The target is a LACTB2 winged helix domain-containing protein from Chloroflexota, possibly just one domain of it. The site is a mostly helical surface rich in acidic side chains, and the binder is a nanobody.

Target sequence: MVAGHGEIYTATEKADAAIEYTIERLESILEGIREALDDGKARTAGEVLKIVADAQGVQIQALPQYVLYNTTVQSALSTLYQRGEIYPLFQDNSLAWSRSQ

Starting nanobody: EVQLVESGGGLVQPGGSLRLSCAASGRTFLIIIMGWYRQAPGKGRELVAGIKRFTGGTGYADSVKGRFTISRDNAKNTLYLQMNSLRPEDTAVYYCAFLRRRYSGGGPGDYYYWGQGTLVTVSS

Modelled complex:
Amino acid sequence: MVAGHGEIYTATEKADAAIEYTIERLESILEGIREALDDGKARTAGEVLKIVADAQGVQIQALPQYVLYNTTVQSALSTLYQRGEIYPLFQDNSLAWSRSQ
Amino acid sequence: EVQLVESGGGLVQPGGSLRLSCAASGRTFLIIIMGWYRQAPGKGRELVAGIKRFTGGTGYADSVKGRFTISRDNAKNTLYLQMNSLRPEDTAVYYCAFLRRRYSGGGPGDYYYWGQGTLVTVSS
Repeated sequence: MVAGHGEIYTATEKADAAIEYTIERLESILEGIREALDDGKARTAGEVLKIVADAQGVQIQALPQYVLYNTTVQSALSTLYQRGEIYPLFQDNSLAWSRSQ
Repeated sequence: EVQLVESGGGLVQPGGSLRLSCAASGRTFLIIIMGWYRQAPGKGRELVAGIKRFTGGTGYADSVKGRFTISRDNAKNTLYLQMNSLRPEDTAVYYCAFLRRRYSGGGPGDYYYWGQGTLVTVSS
């Protein structure tokens, strides 16, 4: 039995809302990185992660939670780097990110 | 979307203090700046104080520096304005405003959500 028009429409609306929620969350992380680096100070991925997590009210209390969040932040940093918005600074085998070369 | 509700306004004598609150509900992921504006009778709306969502960097109008403090509680989605050493010229309707960023590939540029306003009257 094929679901009625209203049921199909509702499922599509829920899927669209979930996609939009995910996109907005990812874009928020990108904006958080831009702001974190906009004061001219270079920051490590860990420093950026803390700024974004704090602003979002996120409490990281377990290693798997940290790993997932860090992976997301690293992907967002890579995205901004590929777009030419941020640049790496290397010192003593340490990496920091900056908005200026 | 985002709904903003101000509270804490009222009548106060010169030199007094008030604390305004702005409770936000809804999805705030793309909010990048939160601020307080005011509009005195017969005048335009002016920025009073702003705070950056992620770093917490603040800015103030010259007329309120040293007397007003903006702050936020991210867990409660609440923005505050502590107003000290109030003067008659601070009399205005105070509005909370949240600036939302359009994400890449979205529609027109950034836009504000506004609260309804809360009246502050400073008079003897």

Numbering is sequential along each chain and follows no antibody scheme. Every structure and outcome here is computed, so each verdict comes from a prediction and not an assay. Mutations are always in the nanobody, and the residues they contact are the target's. Each round builds on the current lead, initially the starting design.

Round 1 is Ile32Pro + Arg53Pro + Arg101Lys + Ser104Lys. Ile32 in CDR1 and Arg101 in CDR3 rest against target Glu31, while Arg53 in CDR2 and Ser104 in CDR3 only graze the surface. The set appears to impair predicted binding severely, and no reliable pose emerges. The prolines may distort the loops, though no single mutation can be blamed.

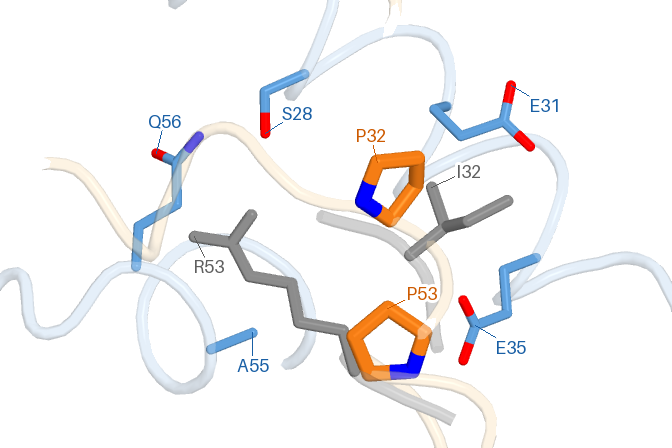
Arg53Pro and Ile32Pro near target Glu31, Glu35 and Ala55, with old side chains gray, new ones orange and target residues blue. These views use one predicted model apiece and draw its polar contacts as dashes; the text counts only contacts that most of the models share.

Round 2 is Phe29Trp + Arg100Lys. Phe29 in CDR1 lies against target Tyr21, Glu24 and Arg25, and Arg100 in CDR3 forms a salt bridge with Glu24. Judged against the current lead, the pair confers diminished predicted binding. Trp29 keeps the packing and adds a hydrogen bond to Glu24, but Lys100 makes no lasting contact, which may be the cost.

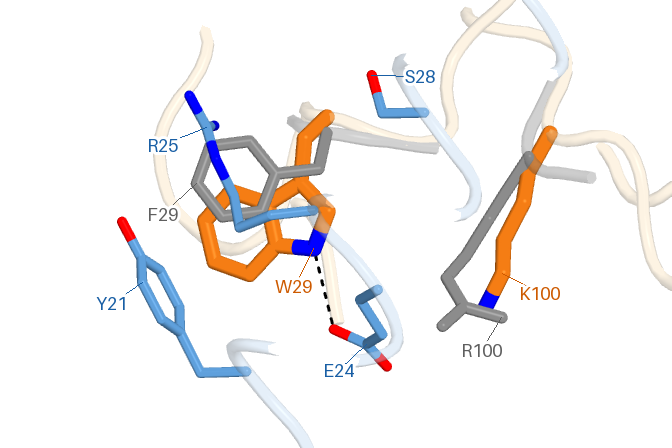
Phe29Trp and Arg100Lys with target Tyr21, Glu24, Arg25 and Ser28.

Round 3 is Gly57Arg + Tyr103Arg + Gly107Arg + Tyr111Thr. Of these, only Tyr103 in CDR3 engages the target, at Ile23 and Glu27. This sequence is predicted to bind more tightly and becomes the current lead. Arg57 in CDR2 forms a salt bridge with target Asp39 and a hydrogen bond to the Glu35 backbone. Arg103 merely brushes the surface, and Arg107 and Thr111 stay clear. The new bridge and added positive charge plausibly suit this acidic site.

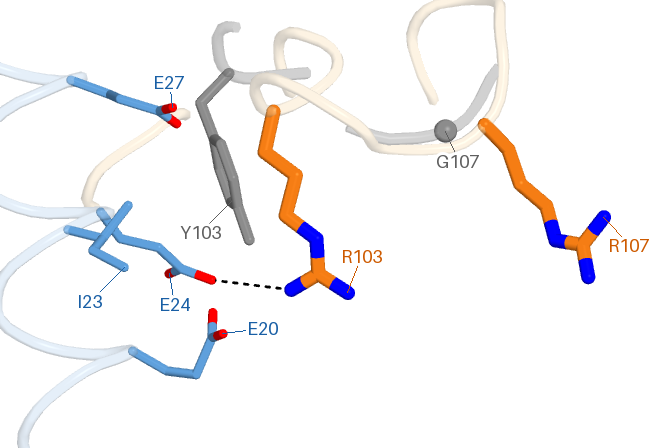
Tyr103Arg and Gly107Arg with target Glu20, Ile23, Glu24 and Glu27.

Round 4 is Gly56His + Arg103Phe. Gly56 in CDR2 skims target Glu35, and Arg103 skims Glu20, Glu24 and Glu27. With these mutations, the modelled interaction is badly undermined. Both replacements stay peripheral, while binder Leu30 and Ser104 lose contacts with Glu27. Removing a positive charge near the glutamates may contribute.

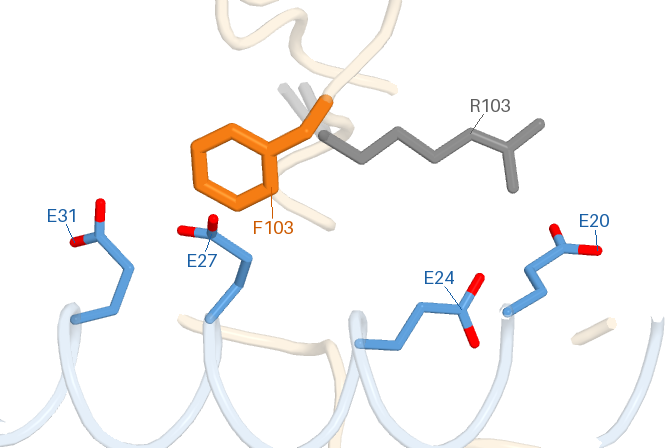
Arg103Phe with target Glu20, Glu24, Glu27 and Glu31.

Round 5 is Phe29Trp + Leu30Ser + Phe54Leu + Thr55Asp. In CDR1, Phe29 and Leu30 pack around target Glu24. In CDR2, Phe54 covers Glu31, Gly32, Glu35 and Ala55, and Thr55 hydrogen-bonds to Glu35. The model expects binding to fall steeply and finds no dependable pose. Smaller side chains probably sacrifice packing, and Asp55 would put a negative charge beside Glu35.

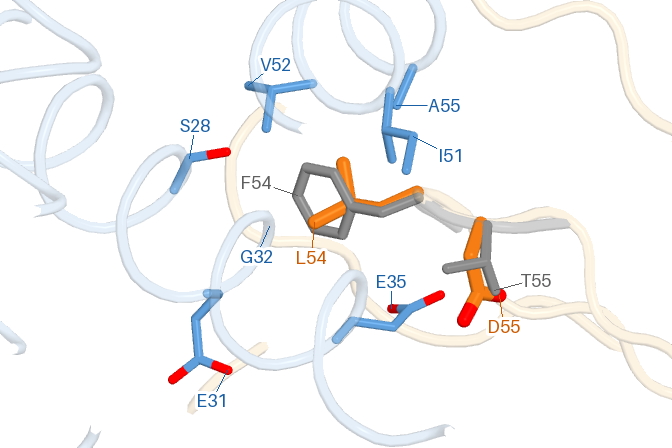
Phe54Leu and Thr55Asp laid onto the earlier design's pose, near target Glu31, Gly32, Glu35 and Ala55.

Round 6 is Gly56Asp + Ser104Gly. Gly56 sits at the edge of target Glu35, and the Ser104 backbone hydrogen-bonds to Glu27. The pair appears to weaken predicted binding greatly. Gly104 keeps that bond, but Asp56 finds no partner and neighbouring binder Arg57 loses its bridge to Asp39. An acid facing an acidic surface is the likelier cause.

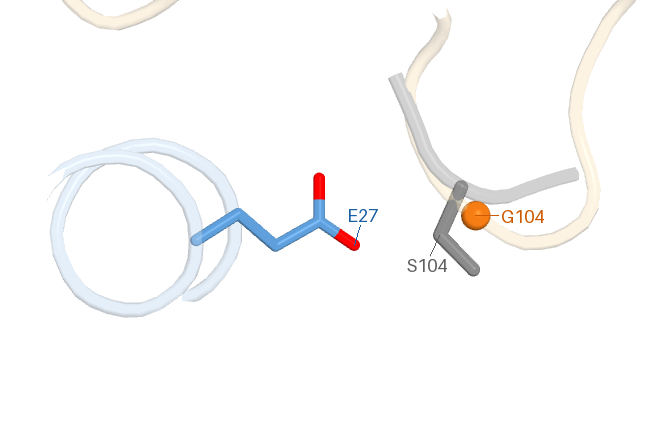
Ser104Gly with target Glu27.

Round 7 is Ile33Ala + Gly105Leu, in CDR1 and CDR3. Neither original residue holds a contact with the target. Against the current lead, the pair confers improved predicted binding and is carried forward. The new residues make no lasting contacts either, but CDR3 changes its pairings. Binder Arg102 gains bridges to Glu24 and Glu27 and Arg103 settles against Glu31, while Arg100 and Arg101 give up bridges. The benefit is probably indirect, through loop shape.

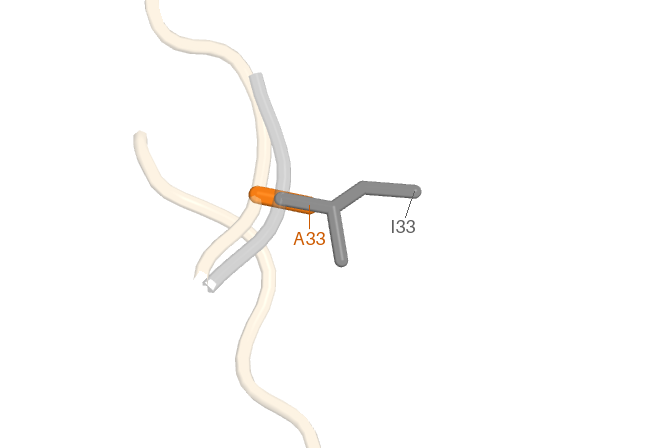
Ile33Ala, with no target residue close enough to be drawn.

Round 8 is Phe54Leu + Arg102Pro. Phe54 covers the patch around target Gly32, and Arg102 bridges to Glu20, Glu24 and Glu27. This sequence is predicted to bind far more loosely, with no trustworthy pose. Losing either the aromatic ring or the charge could be responsible, and proline also restricts the backbone.

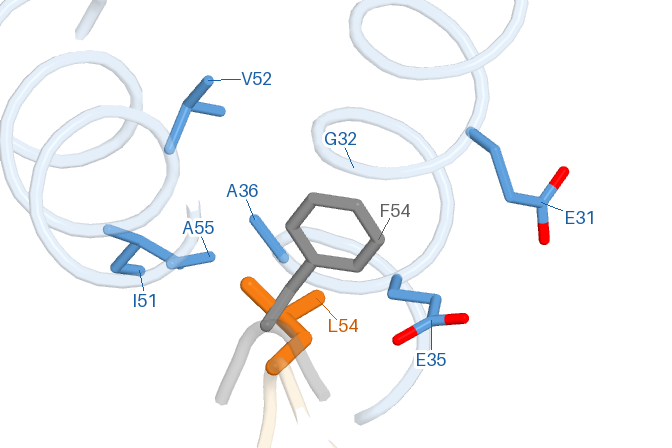
Phe54Leu with target Glu31, Gly32, Glu35 and Ala55.

Round 9 is Leu30Ala + Phe54Val + Arg57Tyr + Arg103Ala. Leu30 and Phe54 pack against the target, while Arg57 pairs with Asp39 and Arg103 with Glu31. Under these changes, the predicted interaction is heavily undermined, and its geometry is uncertain. Stripping away nonpolar bulk and positive charge together probably leaves too little grip.

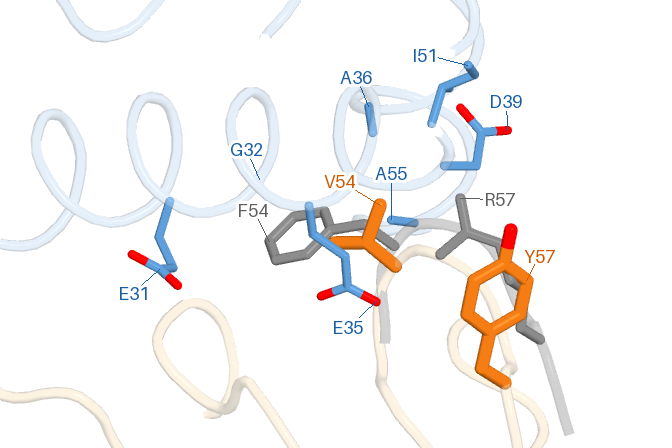
Phe54Val and Arg57Tyr with target Gly32, Glu35, Asp39 and Ala55.

Round 10 is Phe29Val + Ser104Asn. Phe29 touches target Tyr21, Glu24 and Arg25, with a backbone hydrogen bond to Ser28, and Ser104 now has no stable partner. The model expects binding to rise, and both mutations join the current lead. Val29 gives up Tyr21 but keeps the rest, and Asn104 stays clear. Binder Arg57 regains its bond to the Glu35 backbone and its packing against Asp39. A small shift in seating may help, but the contacts do not fully explain the gain.

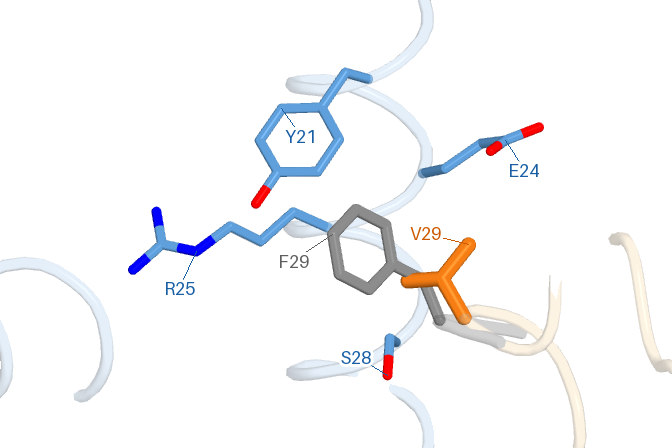
Phe29Val with target Tyr21, Glu24, Arg25 and Ser28.

Round 11 is Ile32Phe + Phe54Leu. Both original residues lean on target Glu31, and Phe54 extends across Ser28, Gly32, Glu35 and Ala55. The pair appears to damage predicted binding severely, leaving no credible pose. Phe32 may crowd the helix, or Leu54 may cover it less well than a flat ring does.

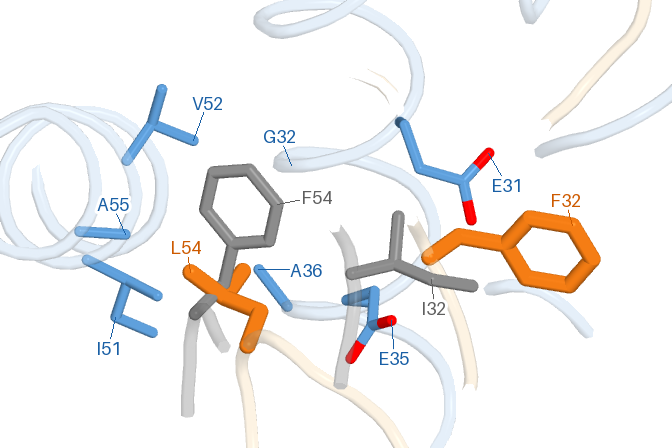
Phe54Leu and Ile32Phe with target Glu31, Gly32, Glu35 and Ala55.

Round 12 is Arg27Asn + Ile32Leu + Phe54Trp + Arg57Ser. Arg27 in CDR1 bridges to target Glu24 and Arg57 to Asp39, while Ile32 and Phe54 meet Glu31. Compared with the current lead, the set confers much weaker predicted binding. Leu32 keeps its contact, and Trp54 trades Glu31 for Val52 and Gln56. Asn27 offers only a hydrogen bond and Ser57 disengages, so lost charge pairing is a likely factor.

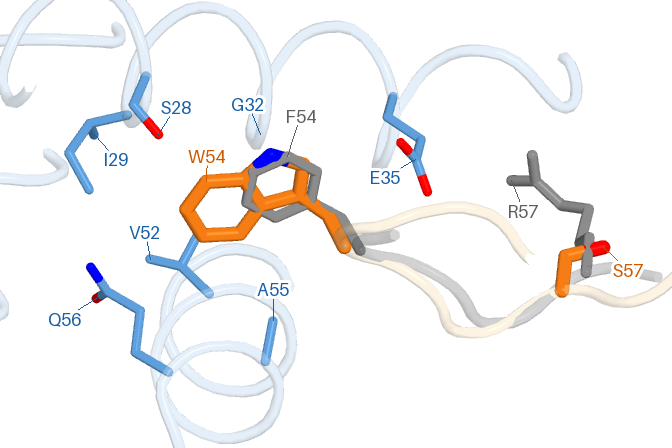
Phe54Trp and Arg57Ser with target Gly32, Glu35, Val52, Ala55 and Gln56.

Round 13 is Arg53Tyr + Thr55Tyr + Arg102Lys + Arg103Trp. Arg53 is peripheral, Thr55 hydrogen-bonds to target Glu35, and Arg102 and Arg103 pair with Glu24 and Glu31. This sequence is expected to bind much more loosely, and the model cannot place it with confidence. Bulky rings replacing polar and charged groups probably fit this surface poorly.

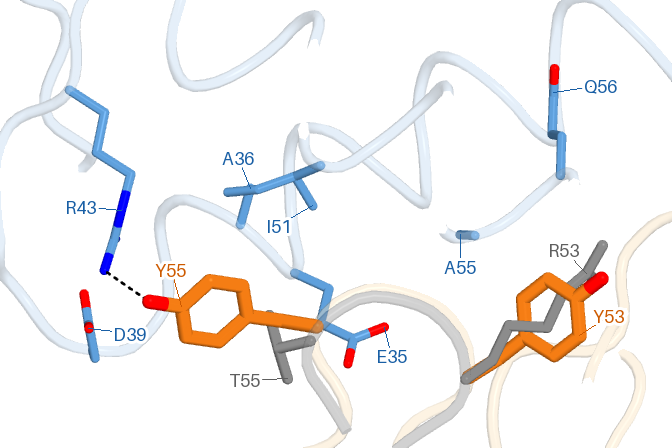
Thr55Tyr and Arg53Tyr with target Glu35, Asp39, Ala55 and Gln56.

Round 14 is Val29His + Phe54His. Val29 rests on target Glu24 and Arg25, and Phe54 on the patch around Gly32. With both histidines in place, the computed interaction is sharply undermined. Yet His29 reaches Tyr21, and His54 keeps most of the packing and adds a hydrogen bond to Glu35. The contacts do not explain the drop, though burying polar rings may be costly.

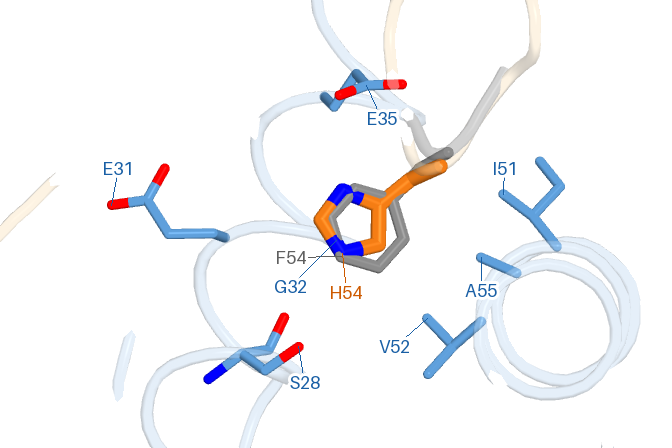
Phe54His with target Ser28, Glu31, Gly32, Glu35 and Ala55.

Round 15 is Arg27Lys + Val29Thr + Thr55Ser + Arg101Ile. Arg27 and Val29 engage target Glu24, Thr55 holds Glu35, and Arg101 lies against Glu31. The model expects binding to fall a long way and gives no reliable pose. Most of these swaps are conservative, so small losses may add up, or removing the charge of Arg101 may dominate.

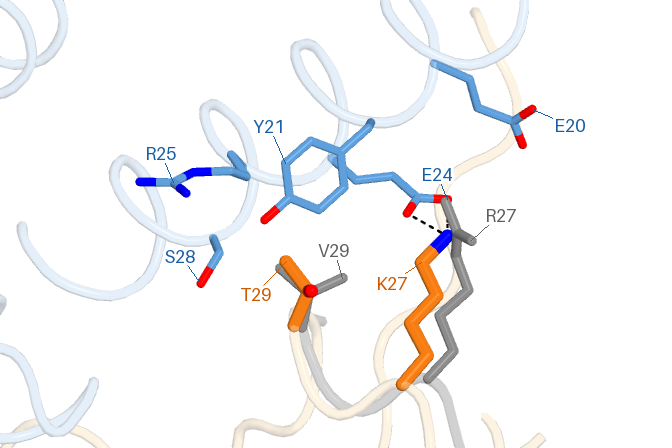
Val29Thr and Arg27Lys with target Tyr21, Glu24, Arg25 and Ser28.

Round 16 is Arg53Met + Arg57His. Arg53 lightly touches the target around Glu35 and Ala55, while Arg57 grips Asp39 and the Glu35 backbone. The pair appears to reduce predicted binding greatly. Met53 remains peripheral, and His57 only grazes Asp39. Histidine is shorter and mostly neutral, which probably costs the bridge, and methionine removes further positive charge.

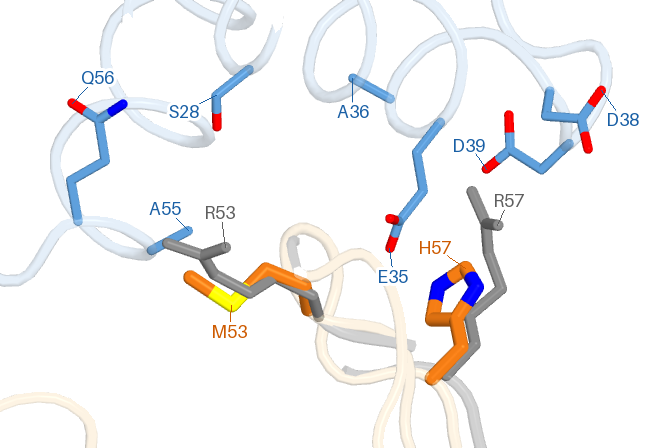
Arg57His and Arg53Met with target Glu35, Asp38, Asp39 and Ala55.

Round 17 is Val29Phe + Ile32Val + Arg57Gly + Arg103Tyr. Val29 packs against target Glu24 and Arg25, and Ile32 against Glu31, while the arginines pair with Asp39 and Glu31. Relative to the current lead, the set confers far weaker predicted binding. Phe29 recovers Tyr21 and Val32 keeps its contact, but Gly57 touches nothing and Tyr103 meets only Arg34. The missing salt bridges are again the likely cost.

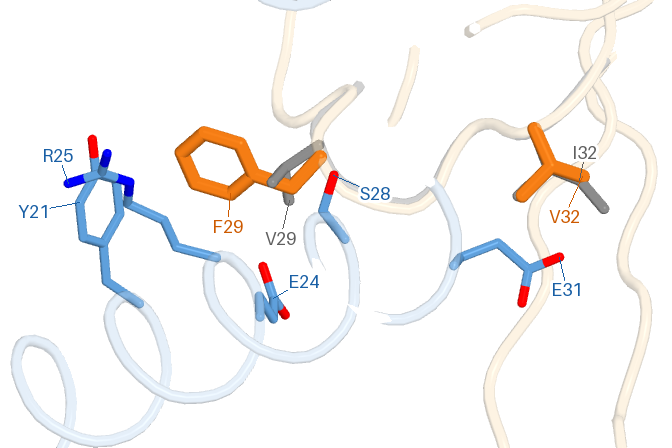
Val29Phe and Ile32Val with target Tyr21, Glu24, Arg25 and Glu31.

Round 18 is Val29Ile + Arg53Lys + Phe54Tyr + Arg102Met. Val29 has a backbone bond to target Ser28, Arg53 is peripheral, Phe54 covers the Gly32 patch, and Arg102 bridges to Glu24. This sequence is predicted to bind far less tightly. Ile29 loses the Ser28 bond, Lys53 stays at the edge, and Met102 disengages. Tyr54 hydrogen-bonds to Ser28 but leaves Glu31, apparently too little compensation for what is lost.

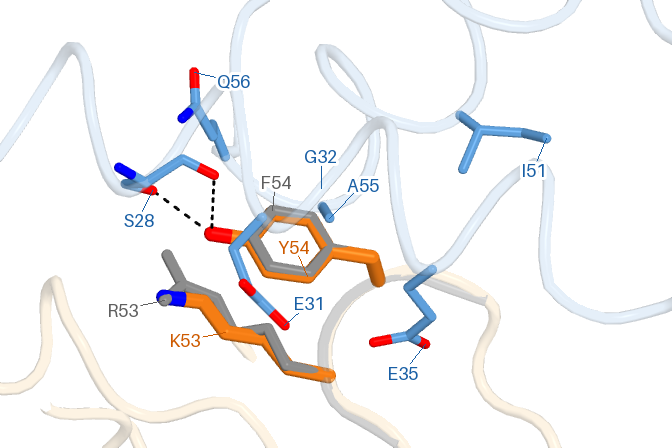
Phe54Tyr and Arg53Lys with target Ser28, Glu31, Gly32, Glu35 and Ala55.

The best design overall comes from round 10 and carries Phe29Val + Ile33Ala + Gly57Arg + Tyr103Arg + Ser104Asn + Gly105Leu + Gly107Arg + Tyr111Thr. It is predicted to bind far better than the start, with a confidently modelled interface.

Final nanobody: EVQLVESGGGLVQPGGSLRLSCAASGRTVLIIAMGWYRQAPGKGRELVAGIKRFTGRTGYADSVKGRFTISRDNAKNTLYLQMNSLRPEDTAVYYCAFLRRRRNLGRPGDTYYWGQGTLVTVSS

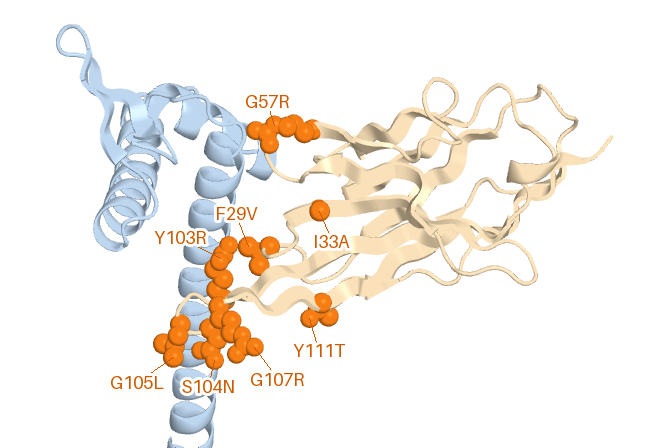
The whole final complex, with the target pale blue, the binder pale orange and side chains that differ from the start as orange spheres.

The predictions favor a binder that meets this target's acids with arginines: Arg27 and Arg102 at Glu24, Arg101 and Arg103 at Glu31, and Arg57 at Asp39. Between them, they favor compact nonpolar side chains at binder positions 29, 30 and 32, Phe54 over target Gly32 and Ala55, and Thr55 hydrogen-bonded to Glu35. Positions away from the surface, such as 33 and 105, may help by shaping the loops.

They disfavor acids at binder positions 55 and 56, prolines in the contact loops, loss of the interface arginines, and every replacement tried for Phe54, even those that add hydrogen bonds. Since mutations always came in groups, these preferences are inferred from recurring patterns, and none is established for a single residue.